Student: The target is a glycine cleavage system H protein from Chloroflexota: MDPRELRYAESHEWVFEKDGIATVGITDFAAARLGDIVFLELVSVGSKVKQFEKLGELESVKAVAVIFSPLSGEVVAVNEALKEEPDLVRKDPFGESWLVKLTADDVSELNNLMSFQEYQEFISRQEG

The starting binder is a nanobody: EVQLVESGGGLVQAGGSLRLSCVASGITIGDHAIAWYRQPPGNERDWVATIFTGATTYADSVKGRFTVSRDNAKNTLYLQMNSLEPEDTATYYCWDYFHFIWGQGTLVTVSS

Where do they meet?

Tutor: The site spans the target's Glu10 to Glu13, Phe52 to Lys54, the strand through Val66 and Phe68, and helical patches around Arg33 and Phe122. All three CDR loops and part of the framework take part. Numbering is sequential along each chain, with no antibody scheme. Every structure and outcome here is computed, and none is measured.

Student: What does A33H do in the first round?

Tutor: The binder's Ala33, in CDR1, only grazes the target's Glu10. The variant scores far below the starting design, and no reliable pose emerges. There may be too little room for a ring here.

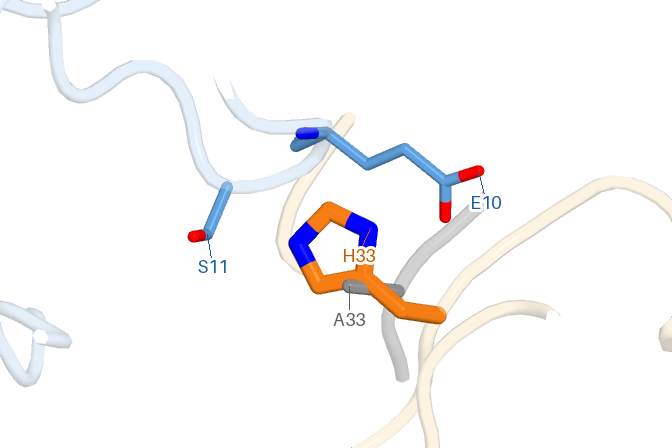
A33H near the target's Glu10 and Ser11, with the old side chain gray, the new one orange and target residues blue. Dashes in these pictures mark polar contacts in a single prediction; the description keeps to bonds found in a majority of the models.

Student: And D31Y, in the same loop?

Tutor: The binder's Asp31 forms a salt bridge with the target's Arg125. With tyrosine, the design scores below the start. The ring merely brushes the target's Phe122 and Arg125, although the binder's Ala33 now packs against Glu10. Such light contact probably cannot replace the polar link to Arg125.

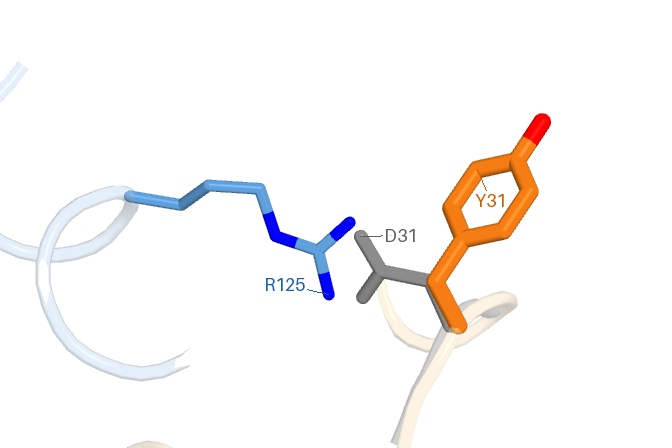
D31Y beside the target's Arg125.

Student: How about T57I/Y97I together?

Tutor: The binder's Thr57, in CDR2, rests on the target's Phe52 and hydrogen-bonds to its backbone. Tyr97, in CDR3, packs against the target's Ser11 and Phe68, bonds to the backbone of Val66, and uses its own backbone to bond to His12. The pair scores far below the start, with no dependable pose. Both side chains lose a hydroxyl, which may matter, but we cannot divide the blame.

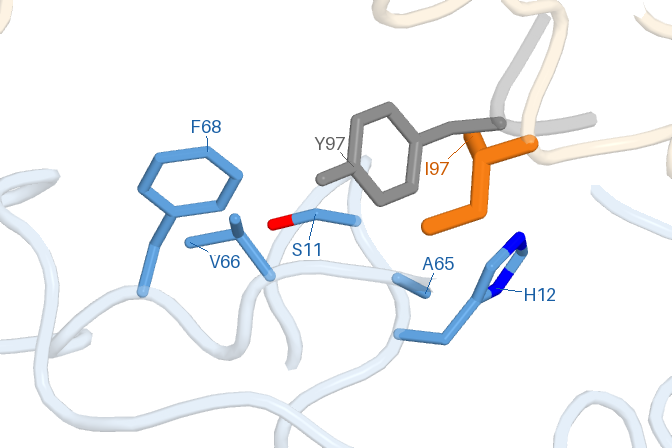
Y97I laid onto the earlier pose, with the target's Ser11, His12, Val66 and Phe68.

Student: What if that tyrosine alone changes, with Y97P?

Tutor: It holds those same contacts with the target's Ser11, His12, Val66 and Phe68. Proline scores far below the start and leaves the pose uncertain. It has no amide hydrogen, restricts the backbone and has little reach, so it plausibly disrupts both the loop and its contacts.

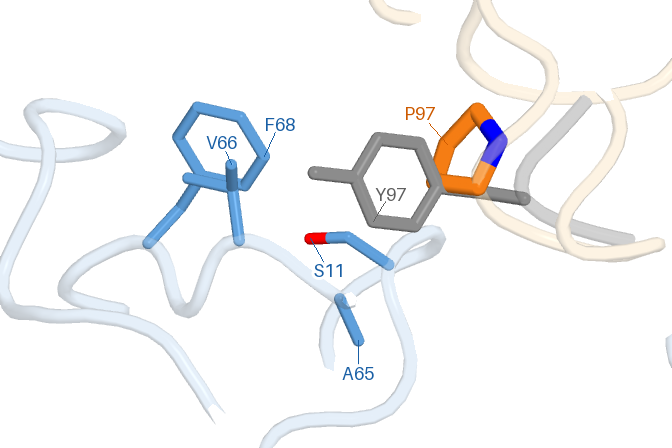
Y97P with the target's Ser11, Ala65, Val66 and Phe68.

Student: What happens with T53I?

Tutor: The binder's Thr53, in CDR2, engages the target's Glu10 through packing, a backbone hydrogen bond and a side-chain hydrogen bond. This variant scores below the start. Isoleucine keeps the packing and the backbone bond but has no hydroxyl, so the missing side-chain bond is the likely cost.

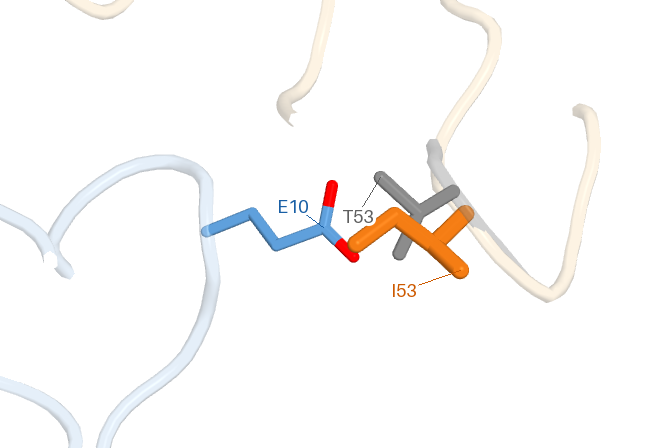
T53I next to the target's Glu10.

Student: Glu10 is acidic. How does T53R fare?

Tutor: It replaces the same threonine hold on the target's Glu10, and it scores far below the start. No trustworthy pose shows whether the charges could pair. Arginine may simply be too long where the backbone already sits against the glutamate.

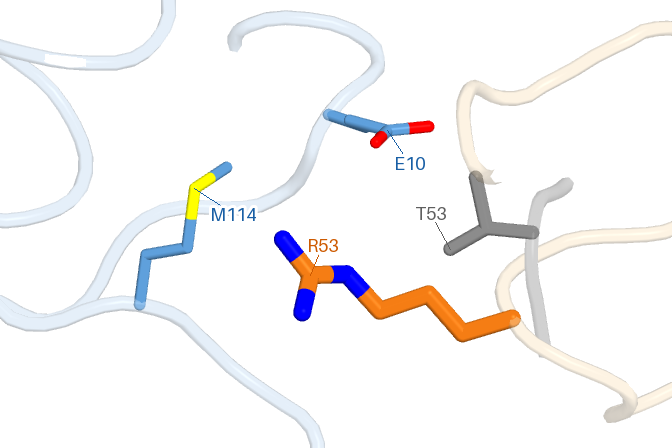
T53R with the target's Glu10 and Met114.

Student: What comes of T57S?

Tutor: The binder's Thr57 has both its packing on the target's Phe52 and its bond to that residue's backbone. Serine scores above the start, so this becomes the working design. The hydrogen bond stays and the packing goes. That suggests the hydroxyl is the useful part, though the contacts do not explain why dropping a methyl helps.

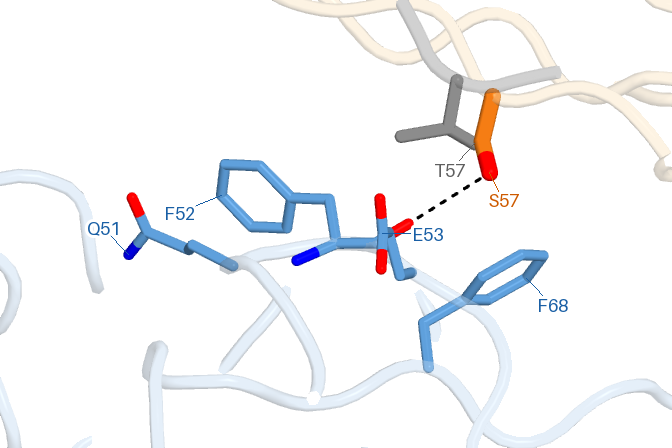
T57S among the target's Gln51, Phe52, Glu53 and Phe68.

Student: With Ser57 in place, what about T53Q?

Tutor: The binder's Thr53 still packs on the target's Glu10 and bonds to it twice. The result scores below the working design. Glutamine retains the packing and backbone bond, but its side chain makes no hydrogen bond. Polarity alone seems insufficient, and the donor probably has to sit close to the backbone.

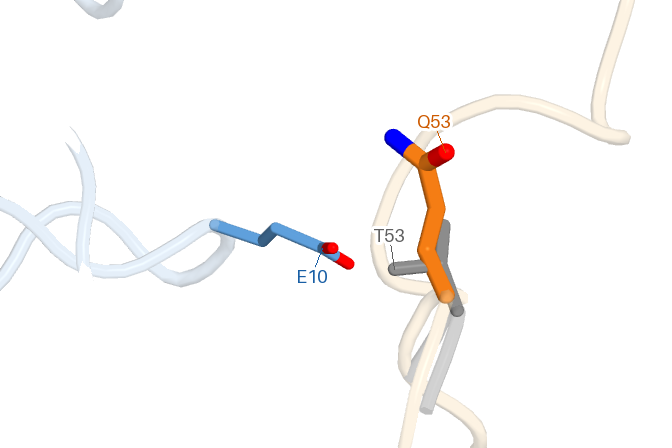
T53Q beside the target's Glu10.

Student: What does F98L do in CDR3?

Tutor: At this stage the binder's Phe98 lies against the target's Phe122, Arg125 and Gln126. Leucine scores above the working design and is carried forward with Ser57. It touches the same three residues, so the contacts offer no clear reason. Perhaps a smaller hydrophobic group settles more easily against this helix.

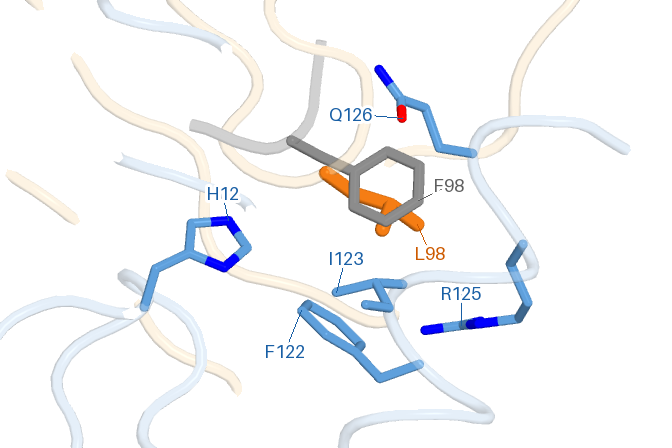
F98L with the target's His12, Phe122, Ile123, Arg125 and Gln126.

Student: How does T53R behave on this new background?

Tutor: The binder's Thr53 has the same three links to the target's Glu10. Arginine scores far below the working design, again without a credible pose. The repeat suggests a local misfit that the changes elsewhere do not relieve.

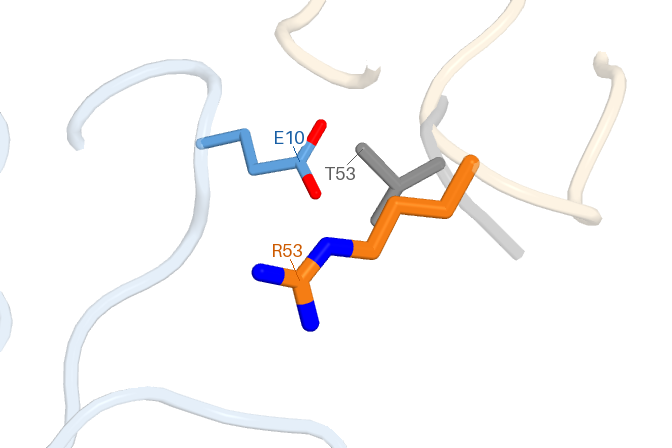
T53R laid onto the earlier pose, near the target's Glu10.

Student: And F100S?

Tutor: The binder's Phe100, in CDR3, packs among the target's His12, Phe29, Ala30 and Arg33. This round scores below the working design. Serine gains a hydrogen bond to Arg33 but gives up all that packing. One polar contact apparently does not make up for a ring covering the patch.

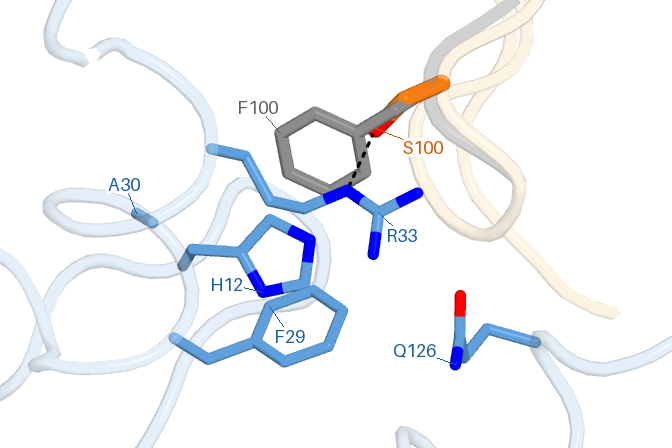
F100S with the target's His12, Phe29, Ala30, Arg33 and Gln126.

Student: Where does F52M land?

Tutor: The binder's Phe52, in CDR2, packs against the target's Glu10, Phe68 and its own Phe52. Methionine scores below the working design. It still meets both target rings but loses Glu10. Elsewhere, the binder's Tyr97 loses its packing on Phe68, while its Tyr37 gains a bond to the backbone of the target's Val64. A flat, rigid ring probably supports this aromatic cluster better than a flexible chain.

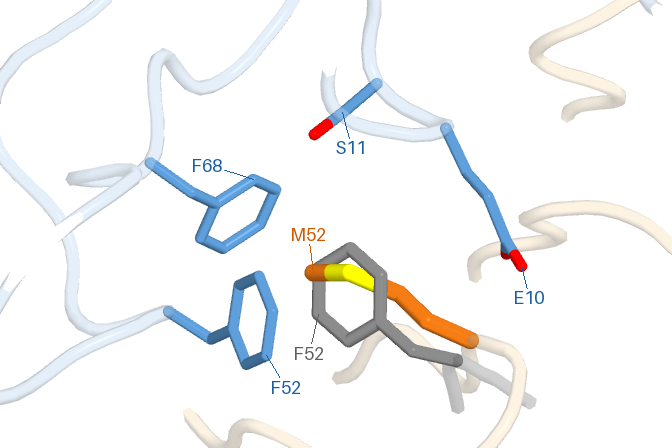
F52M with the target's Glu10, Ser11, Phe52 and Phe68.

Student: What is the effect of T53G?

Tutor: It removes the threonine side chain that packs on and bonds to the target's Glu10. The design scores below the working one. Only the backbone bond survives, which again points to threonine's side chain as a real contributor.

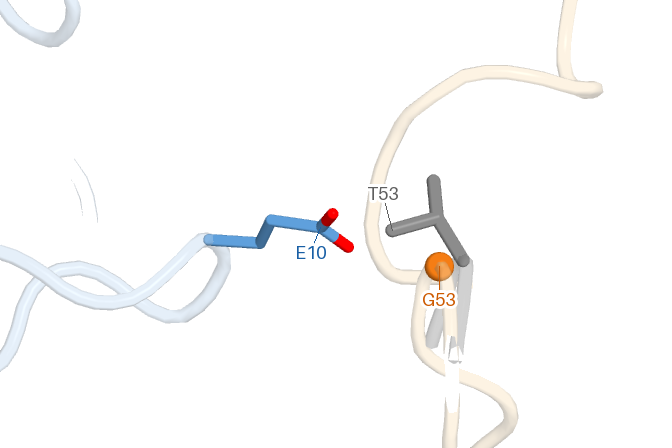
T53G next to the target's Glu10.

Student: What about combining D31G/Y97R?

Tutor: The binder's Asp31 has its salt bridge to the target's Arg125. Tyr97 now packs on the target's Ser11 and Phe68, with a backbone bond to His12. Together the mutations score above the working design, and both are kept.

Gly31 bonds to Arg125 through its backbone. Arg97 preserves the tyrosine's contacts, adds hydrogen bonds to the backbones of Ser11 and Val66, and forms a salt bridge with the target's Glu13. The binder's Tyr37 also gains a bond to the backbone of the target's Val64, and its Trp95 packs on the target's Ala65. Arginine's long stem and charged tip plausibly suit this partly nonpolar, partly acidic spot, but neither mutation appears alone, so neither can claim the gain.

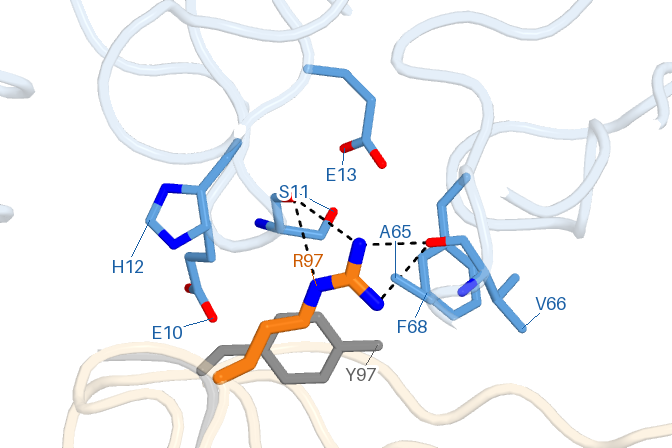
Y97R with the target's Ser11, His12, Glu13, Val66 and Phe68.

Student: From there, what does G31K do?

Tutor: The binder's Gly31 has its backbone bond to the target's Arg125. Lysine scores below the working design. It loses that bond and only skims Phe122 and Arg125. The binder's Leu98 also comes off Arg125, and its Phe100 comes off the target's Phe29. As with tyrosine, a large side chain appears to cost the polar link, and here like charges may add repulsion.

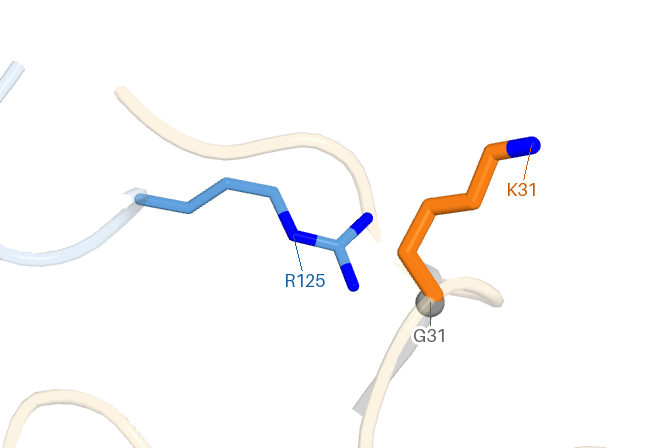
G31K beside the target's Arg125.

Student: And T53S/L98P?

Tutor: The binder's Thr53 holds the target's Glu10, while Leu98 packs on the target's Phe122, Arg125 and Gln126. This combination scores far below the working design and yields no convincing pose. Proline might distort CDR3, but the two effects cannot be separated, so serine at 53 remains an open question.

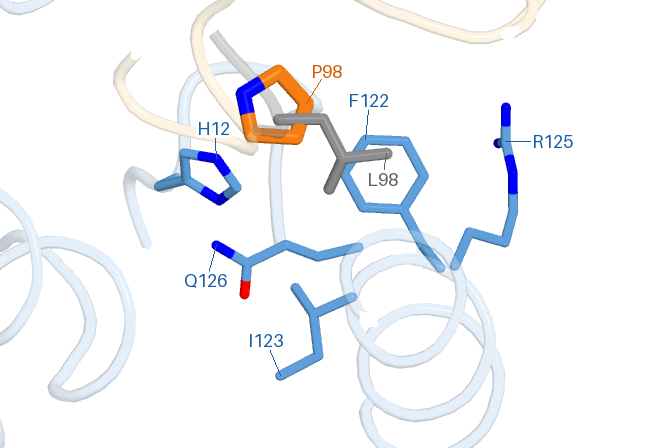
L98P laid onto the earlier pose, with the target's His12, Phe122, Ile123, Arg125 and Gln126.

Student: Which design is best overall?

Tutor: The one carrying D31G/T57S/Y97R/F98L, which scores far above the start and has a confidently predicted interface: EVQLVESGGGLVQAGGSLRLSCVASGITIGGHAIAWYRQPPGNERDWVATIFTGATSYADSVKGRFTVSRDNAKNTLYLQMNSLEPEDTATYYCWDRLHFIWGQGTLVTVSS

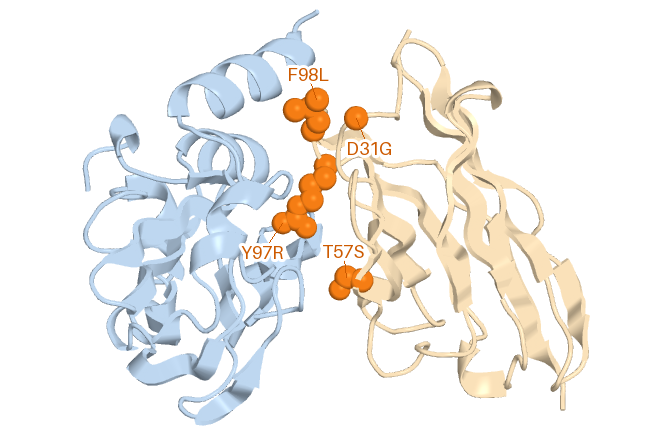
The final complex, with the target pale blue, the binder pale orange and the side chains that differ from the start as orange spheres.

Student: So what does this target want from a binder?

Tutor: In CDR2, the predictions favor an aromatic ring at 52 against the target's Phe52 and Phe68, threonine at 53 bonding to Glu10, and a small hydroxyl side chain at 57 for the backbone of the target's Phe52.

In CDR3, they favor leucine at 98 against the helix bearing Phe122, and a large hydrophobic ring at 100 for the patch around His12, Ala30 and Arg33. They also favor arginine at 97, reaching the target's Glu13 and nearby backbone, when paired with glycine at 31, whose backbone bonds to Arg125.

The binder's Tyr37, Trp47 and Trp95 add modelled contacts along the target's strand from Val64 to Phe68, though no round varies them. Also untested is the binder's Glu44, which sits near the like-charged Glu59 of the target.

The predictions argue against bulky residues at 31 or 33, proline at 97 and possibly 98, and swapping the rings at 52 or 100 for methionine or serine respectively. At 53 they disfavor every replacement that loses threonine's side-chain bond, and arginine most of all among the single changes, even though its charge complements the target's Glu10.